The target is a DUF6968 domain-containing protein from Alphaproteobacteria, and the sequence we use may be just one domain of it.

Target sequence: MAVSFVQRTFSVDGAEVTCRFFLPEPEQGGHFQCRYEIAWPEGSRFRKAYAVDEVQALLLAMQMAHAELLSERENNGRQVLWLDQRSLGLPIANSIRDLDPGSSF

The site centres on one face of a helix, flanked by a strand and a loop. Our binder is a minibinder of 74 residues.

Starting design: MRIVIARVDPETNSIVLTDEDGKEYRADYKDFTPEELFNRVHLRLLAGQAIESLLGVSRLRILEEGPDELRIEI

The predicted pose of the binder on its target:
Amino acid sequence: MAVSFVQRTFSVDGAEVTCRFFLPEPEQGGHFQCRYEIAWPEGSRFRKAYAVDEVQALLLAMQMAHAELLSERENNGRQVLWLDQRSLGLPIANSIRDLDPGSSF
Amino acid sequence: MRIVIARVDPETNSIVLTDEDGKEYRADYKDFTPEELFNRVHLRLLAGQAIESLLGVSRLRILEEGPDELRIEI
Repeated sequence: MAVSFVQRTFSVDGAEVTCRFFLPEPEQGGHFQCRYEIAWPEGSRFRKAYAVDEVQALLLAMQMAHAELLSERENNGRQVLWLDQRSLGLPIANSIRDLDPGSSF
Repeated sequence: MRIVIARVDPETNSIVLTDEDGKEYRADYKDFTPEELFNRVHLRLLAGQAIESLLGVSRLRILEEGPDELRIEI
């Protein structure tokens, strides 16, 4: 089993949902990818972000994971919390900032 | 200030950006299903990331939202 280098567990309608980020890796063409997993109760979902360097790849992956969690709140009415707060403490993409007004990033 | 139209291309799972001169830029999102690309939150996220990656700007404001299209000020 691969081990993530950082992770965070969220509460989604009372169930634990762990989001795991893996070390950014180089790919063909000199760019980087960052894989992440969201362990939804209905099944884990793996995705990747692509960027020009390791930092951007990780940042974009965290923004993508944040958006997936917020999408469940917005489209499926699920209660998504971190430490009993609605703010999830992940980087927020500017294009969806209004969906997480408590973000500090 | 510039206007960019971000549109979903479900056949290729991509976002197509069209600037005011009619020039098109394309970002592929193969890990997303067509249904996810039409999801409002995902469309906004991915369009924003595509604008940053392909046009080199991070400042944006969404002016109008359609089911498969966004009009964005950059």

The target's helix offers nonpolar Leu60, Met64 and Ala67, followed by polar Ser71, Glu74 and Asn75. Its strand carries positively charged Arg47 and Lys48, and its loop includes Asn94, Ser95, Ile96 and Asp98. Every structure here is modeled, so take each effect on binding as a prediction rather than a measurement.

## Design 1: Asp31Phe

We begin in a binder loop with Asp31Phe, replacing an aspartate that hydrogen-bonds to the backbone of target Lys48. Predicted binding is reduced, so we keep the starting design. The phenylalanine rests against Lys48 and its backbone bonds to target Arg47, but the original hydrogen bond is gone. The new contacts probably do not make up for it.

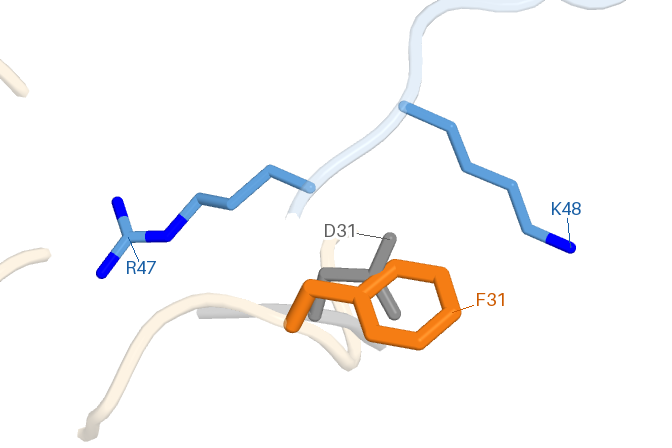
Asp31Phe beside target Arg47 and Lys48, with the old side chain in gray, the new one in orange and target residues in blue. Throughout, dashed lines are the polar contacts of just the one model drawn; the text goes by what most predictions agree on, which may be fewer bonds.

## Design 2: Leu45Phe

Leu45Phe changes a residue in the binder's second helix that lies against target Gln63, Met64 and Ala67. This scores above the start and becomes the best design so far. The ring keeps those partners and also reaches Ala93 and Ile96 in the target's loop. It likely fills the space between helix and loop more fully, outweighing a lost hydrogen bond from binder Gln49 to target Gln63.

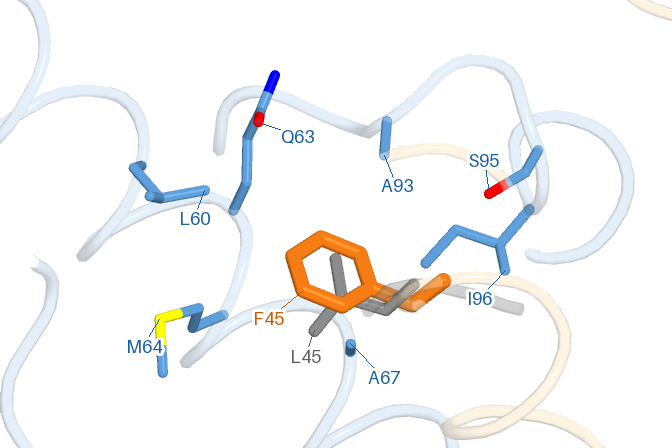
Leu45Phe among target Gln63, Met64, Ala67, Ala93 and Ile96.

## Design 3: Phe32Tyr

Phe32Tyr adds a hydroxyl to a binder loop residue that rests on target Arg47 and Met64. Predicted binding is improved, and we carry the tyrosine forward with Phe45. The ring's partners are the same, but neighbouring Asp31 gains a backbone hydrogen bond to target Arg47. The hydroxyl has no evident target partner, so it may help indirectly, by settling the loop.

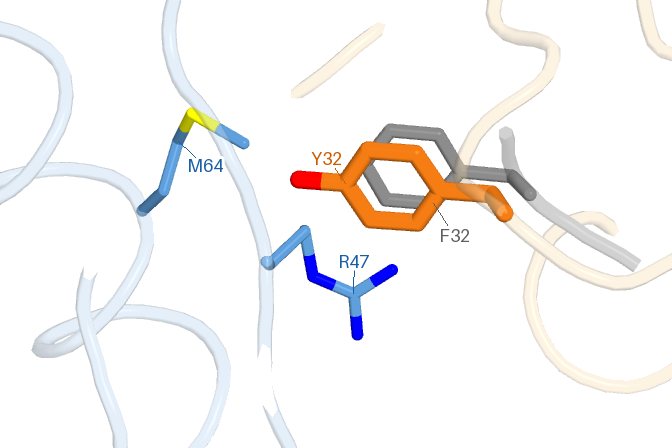
Phe32Tyr beside target Arg47 and Met64.

## Design 4: Asp31Trp

Next is Asp31Trp, at the loop residue whose backbone now bonds to target Arg47. It scores below the best design so far, and the aspartate stays. Tryptophan only grazes Arg47, and binder Glu36 loses its salt bridge to target Arg45. The bulky ring seems to unsettle this polar edge while adding little packing.

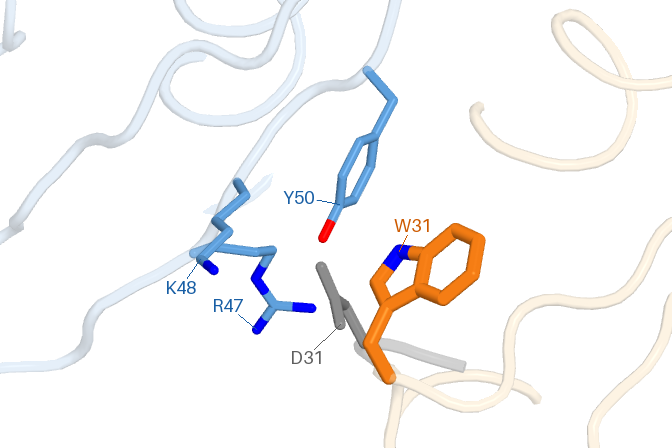
Asp31Trp with target Arg47, Lys48 and Tyr50.

## Design 5: Gly48Thr

In the binder's second helix, Gly48Thr adds a side chain where glycine just brushes target Ser95. Predicted binding is reduced, so we keep glycine. Threonine sits against Ser95 and hydrogen-bonds to it, but binder Leu60 loses its own contact with that serine. A branched side chain may crowd the target's loop, so even a new hydrogen bond can come at a net cost.

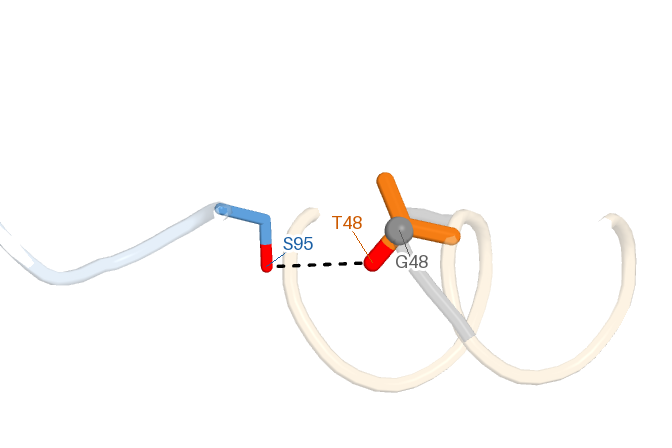
Gly48Thr next to target Ser95.

## Design 6: Glu36Gln

Glu36Gln neutralizes a residue in the binder's first helix that forms salt bridges with target Arg45 and Arg47. The result scores below the best design so far and is set aside. Glutamine makes a hydrogen bond to Arg47 in place of the salt bridges. Because the two side chains are nearly the same size, the missing charge is the likely cause.

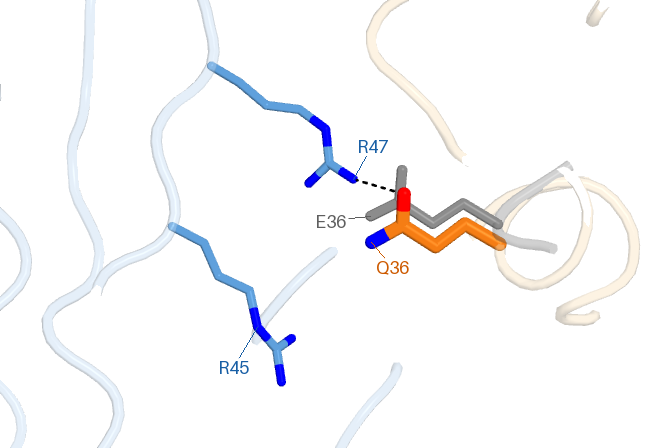
Glu36Gln with target Arg45 and Arg47.

## Design 7: Glu36Arg and Leu60Asp

Glu36Arg reverses the charge facing those same arginines, while Leu60Asp changes a binder loop residue lying on target Ser95. Predicted binding is greatly reduced, and neither mutation is kept. Arg36 finds a salt bridge with target Glu68 but sits close to positive Arg47, which loses its contact with binder Tyr32. Asp60 still touches Ser95 and adds a backbone hydrogen bond to target Asn94. Charge repulsion is a plausible cause, though we cannot separate the two mutations.

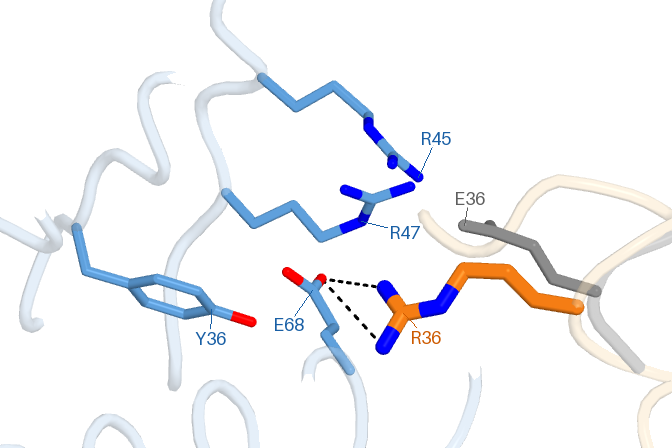
Glu36Arg on the binder, with target Tyr36, Arg45, Arg47 and Glu68.

## Design 8: Glu36Asp and Arg40Pro

Glu36Asp shortens the acid that pairs with target Arg45 and Arg47. With it comes Arg40Pro, at the start of the binder's second helix, where arginine by now only skims target Glu74 and Asn75. Predicted binding is improved, making this the best design so far.

Asp36 keeps the salt bridge to Arg47 alone, and Pro40 has only a glancing contact with Asn75. Elsewhere, binder Lys30 now leans on target Tyr50, and binder Asp31 gains hydrogen bonds to Tyr50 and the backbone of target Lys48. The shorter acid may draw that loop closer, and proline often suits a helix's first turn, but the credit belongs to the pair.

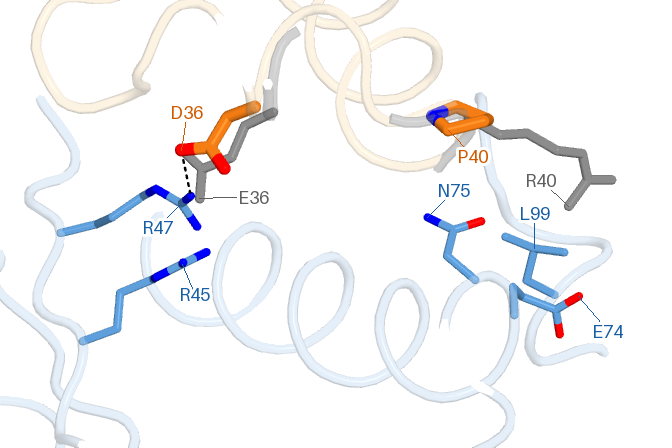
Glu36Asp and Arg40Pro with target Arg45, Arg47, Glu74 and Asn75.

## Design 9: Val41Lys and His42Gly

Val41Lys and His42Gly alter neighbours in the binder's second helix. The valine nestles among target Ala67, Ser71, Glu74 and Leu99, and the histidine touches target Glu68. This scores far below the best design so far and is dropped. The binder can no longer be placed reliably, so we have no new contacts to read. Burying a charge in the valine's spot could be costly, as could loosening the helix with glycine.

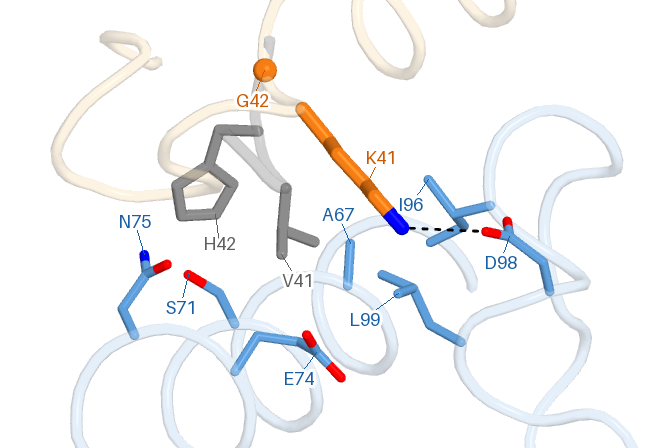
Val41Lys and His42Gly with target Ala67, Ser71, Glu74 and Leu99.

## Design 10: Arg44Phe and Gly48Tyr

Further along that helix we have Arg44Phe and Gly48Tyr. The arginine hydrogen-bonds with target Ser95, lies along Ile96 and forms a salt bridge with Asp98, while the glycine hardly meets Ser95. Predicted binding is sharply reduced, and we keep neither. Again, no dependable bound arrangement emerges. Phenylalanine cannot make arginine's polar side-chain contacts, and tyrosine may crowd the target's loop, so either could be responsible.

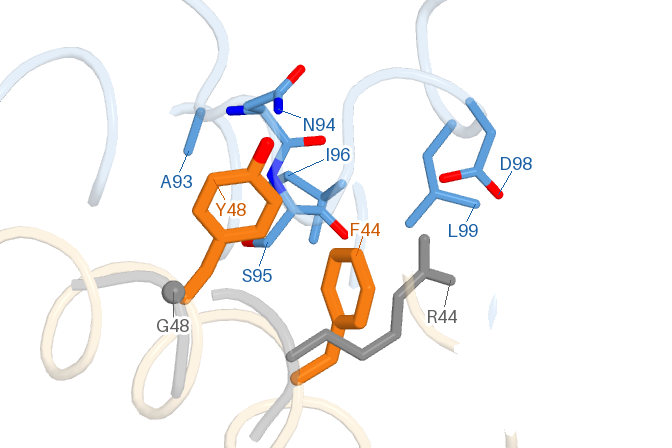
Arg44Phe and Gly48Tyr laid onto the earlier design's pose, near target Ser95, Ile96 and Asp98.

## Design 11: Ile3Pro

Ile3Pro falls in the binder's first strand, where isoleucine has no lasting contact with the target. Predicted binding is essentially unchanged, and the isoleucine stays. Proline makes no regular contact either, although binder Gln49 slips off target Leu60. Proline usually suits strands poorly, so this result should not reassure us about folding.

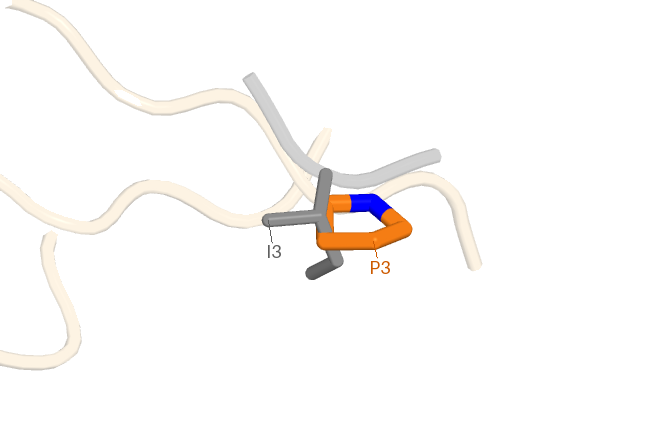
Ile3Pro, with no target residue near enough to draw.

## Design 12: Tyr32Phe

Tyr32Phe removes the hydroxyl from the binder loop residue resting on target Arg47 and Met64. It scores far below the best design so far, so tyrosine remains. The ring keeps both partners, but binder Asp31 loses its hydrogen bonds to target Arg47 and Lys48, and binder His42 shifts from target Glu68 to Ala67. Together with design 3, this suggests that the hydroxyl helps position the loop.

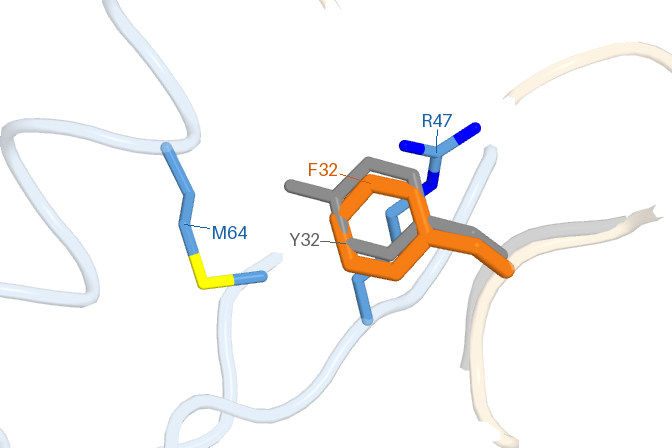
Tyr32Phe beside target Arg47 and Met64.

## Design 13: Asn39Asp and Ser58Pro

Asn39Asp and Ser58Pro both lie in binder loops. The asparagine hydrogen-bonds to target Ser71 and Asn75, and the serine's backbone bonds to target Asn94. The pair leaves predicted binding about unchanged and is not adopted. Both new residues preserve those bonds, which may explain the tolerance. The binder's contacts with target Tyr50 and Glu68 fall away at no clear net cost.

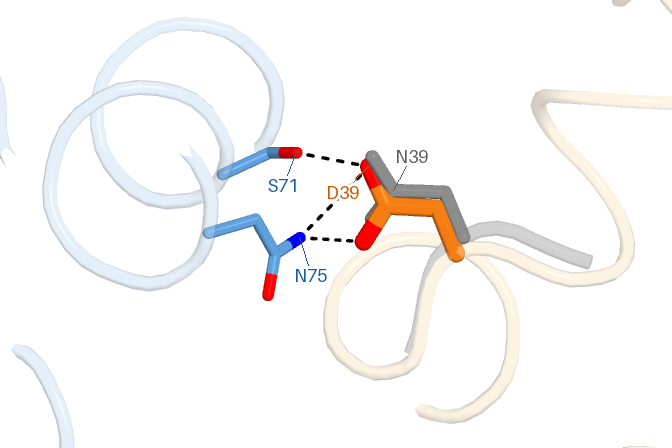
Asn39Asp with target Ser71 and Asn75.

## Design 14: Phe45Trp

Phe45Trp enlarges the ring in the binder's second helix that touches target Gln63, Met64, Ala67, Ala93 and Ile96. Predicted binding is greatly reduced, and we stay with phenylalanine. Tryptophan adds a hydrogen bond to Gln63 but loses Ala93, and binder Gln49 leaves target Leu60. The likely lesson is fit: leucine underfills this space, while tryptophan is too large or awkwardly shaped.

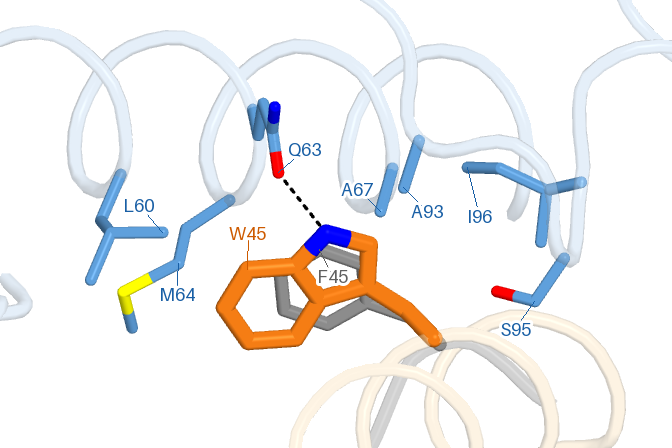
Phe45Trp among target Leu60, Gln63, Met64, Ala67, Ala93 and Ile96.

## Design 15: Asp31Gly

Asp31Gly strips the side chain from the binder loop residue that now hydrogen-bonds with target Arg47, Lys48 and Tyr50. This scores below the best design so far and is discarded. Glycine has only faint contact with those residues and target Met64. With two large rings and now glycine all disfavored, aspartate's compact, polar side chain appears to matter in itself.

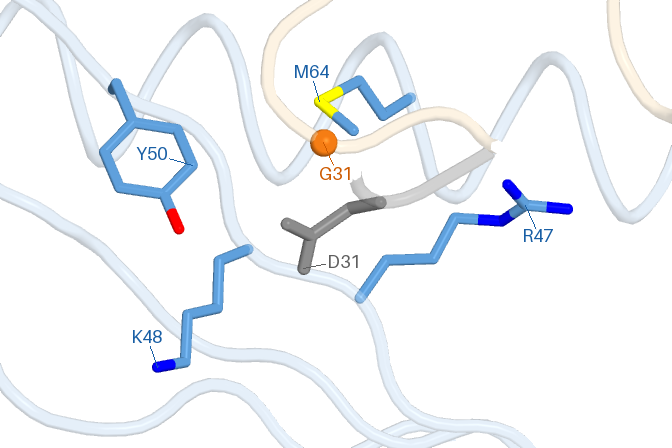
Asp31Gly with target Arg47, Lys48, Tyr50 and Met64.

## Design 16: Asn13Gly and Leu63Val

Asn13Gly and Leu63Val sit in the binder's second and fourth strands, where neither old residue consistently touches the target. Predicted binding is roughly unchanged, and the best design so far stands. The replacements also stay clear of the target, which probably explains the lack of effect.

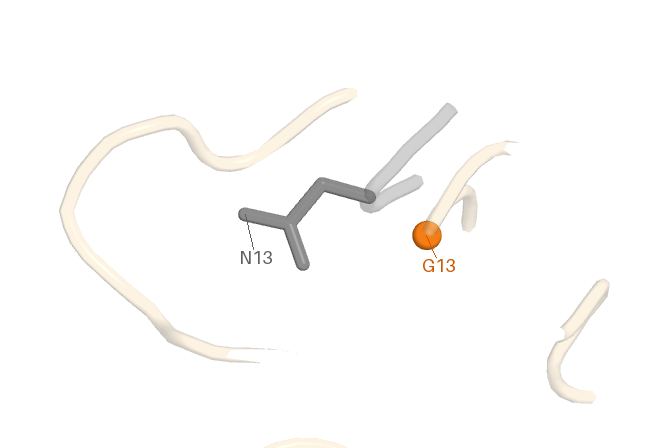
Asn13Gly, with no target residue close enough to show.

## Design 17: His42Asp

His42Asp puts an acid in the binder's second helix, where histidine lies against target Glu68. Predicted binding is reduced, so histidine is retained. Aspartate only grazes target Ser71, binder Val41 loses target Ala67, and the binder's contacts with target Tyr50 disappear. Repulsion from Glu68 may be nudging the binder out of position.

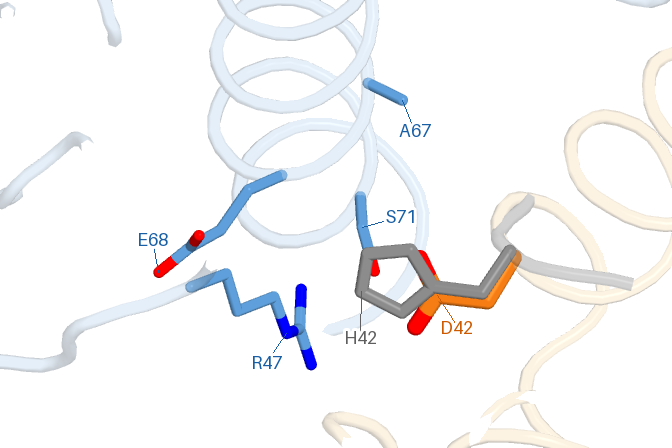
His42Asp with target Arg47, Ala67, Glu68 and Ser71.

## Design 18: Pro10Ala and Asn39Asp

Pro10Ala changes a binder loop residue with no regular target partner, and Asn39Asp revisits the one bonded to target Ser71 and Asn75. This scores about level with the best design so far, and neither is carried forward. Ala10 stays out of the interface, and Asp39 keeps the hydrogen bonds. Binder Val41 gains target Leu70 while a few other contacts lapse. As in design 13, position 39 seems to accept either side chain.

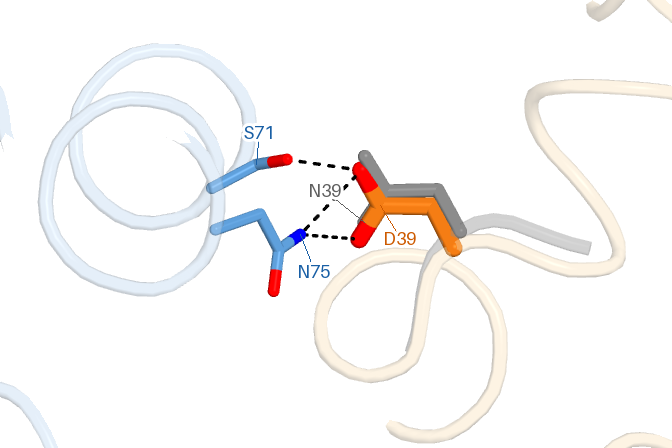
Asn39Asp beside target Ser71 and Asn75.

## What this target wants

The overall best is design 8, carrying Phe32Tyr, Glu36Asp, Arg40Pro and Leu45Phe. It scores far above the start, and its interface is predicted with confidence.

Its sequence: MRIVIARVDPETNSIVLTDEDGKEYRADYKDYTPEDLFNPVHLRFLAGQAIESLLGVSRLRILEEGPDELRIEI

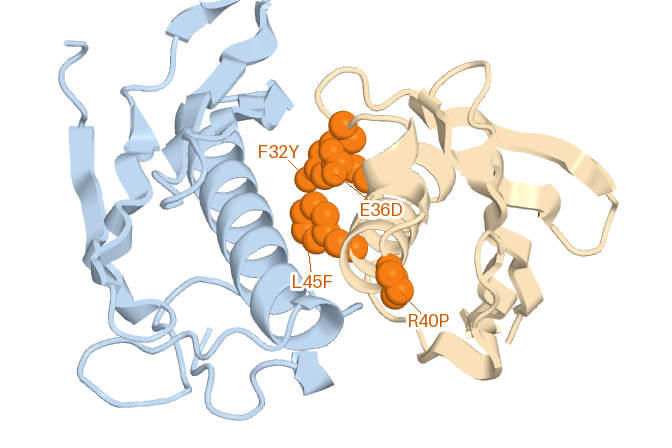
The whole final complex, with the target in pale blue, the binder in pale orange and side chains that differ from the start as orange spheres.

On the binder's second helix, the predictions favor phenylalanine at position 45, spanning the target's helix and loop, and histidine over an acid at 42. They also support keeping nonpolar Val41 against the target's helix and positive Arg44 beside target Asp98, though each was changed only alongside another mutation. Facing the target's strand, they favor aspartate at 31, tyrosine at 32 and a negative charge at 36, with Asp36 and Pro40 helping as a pair. Position 39 appears content with either asparagine or aspartate bonding to target Ser71 and Asn75.

The same predictions argue against tryptophan at 45, added bulk at 48, large rings or glycine at 31, and losing the hydroxyl at 32 or the negative charge at 36. Overall, they favor a snug nonpolar centre, flanked by hydrogen bonds and complementary charges.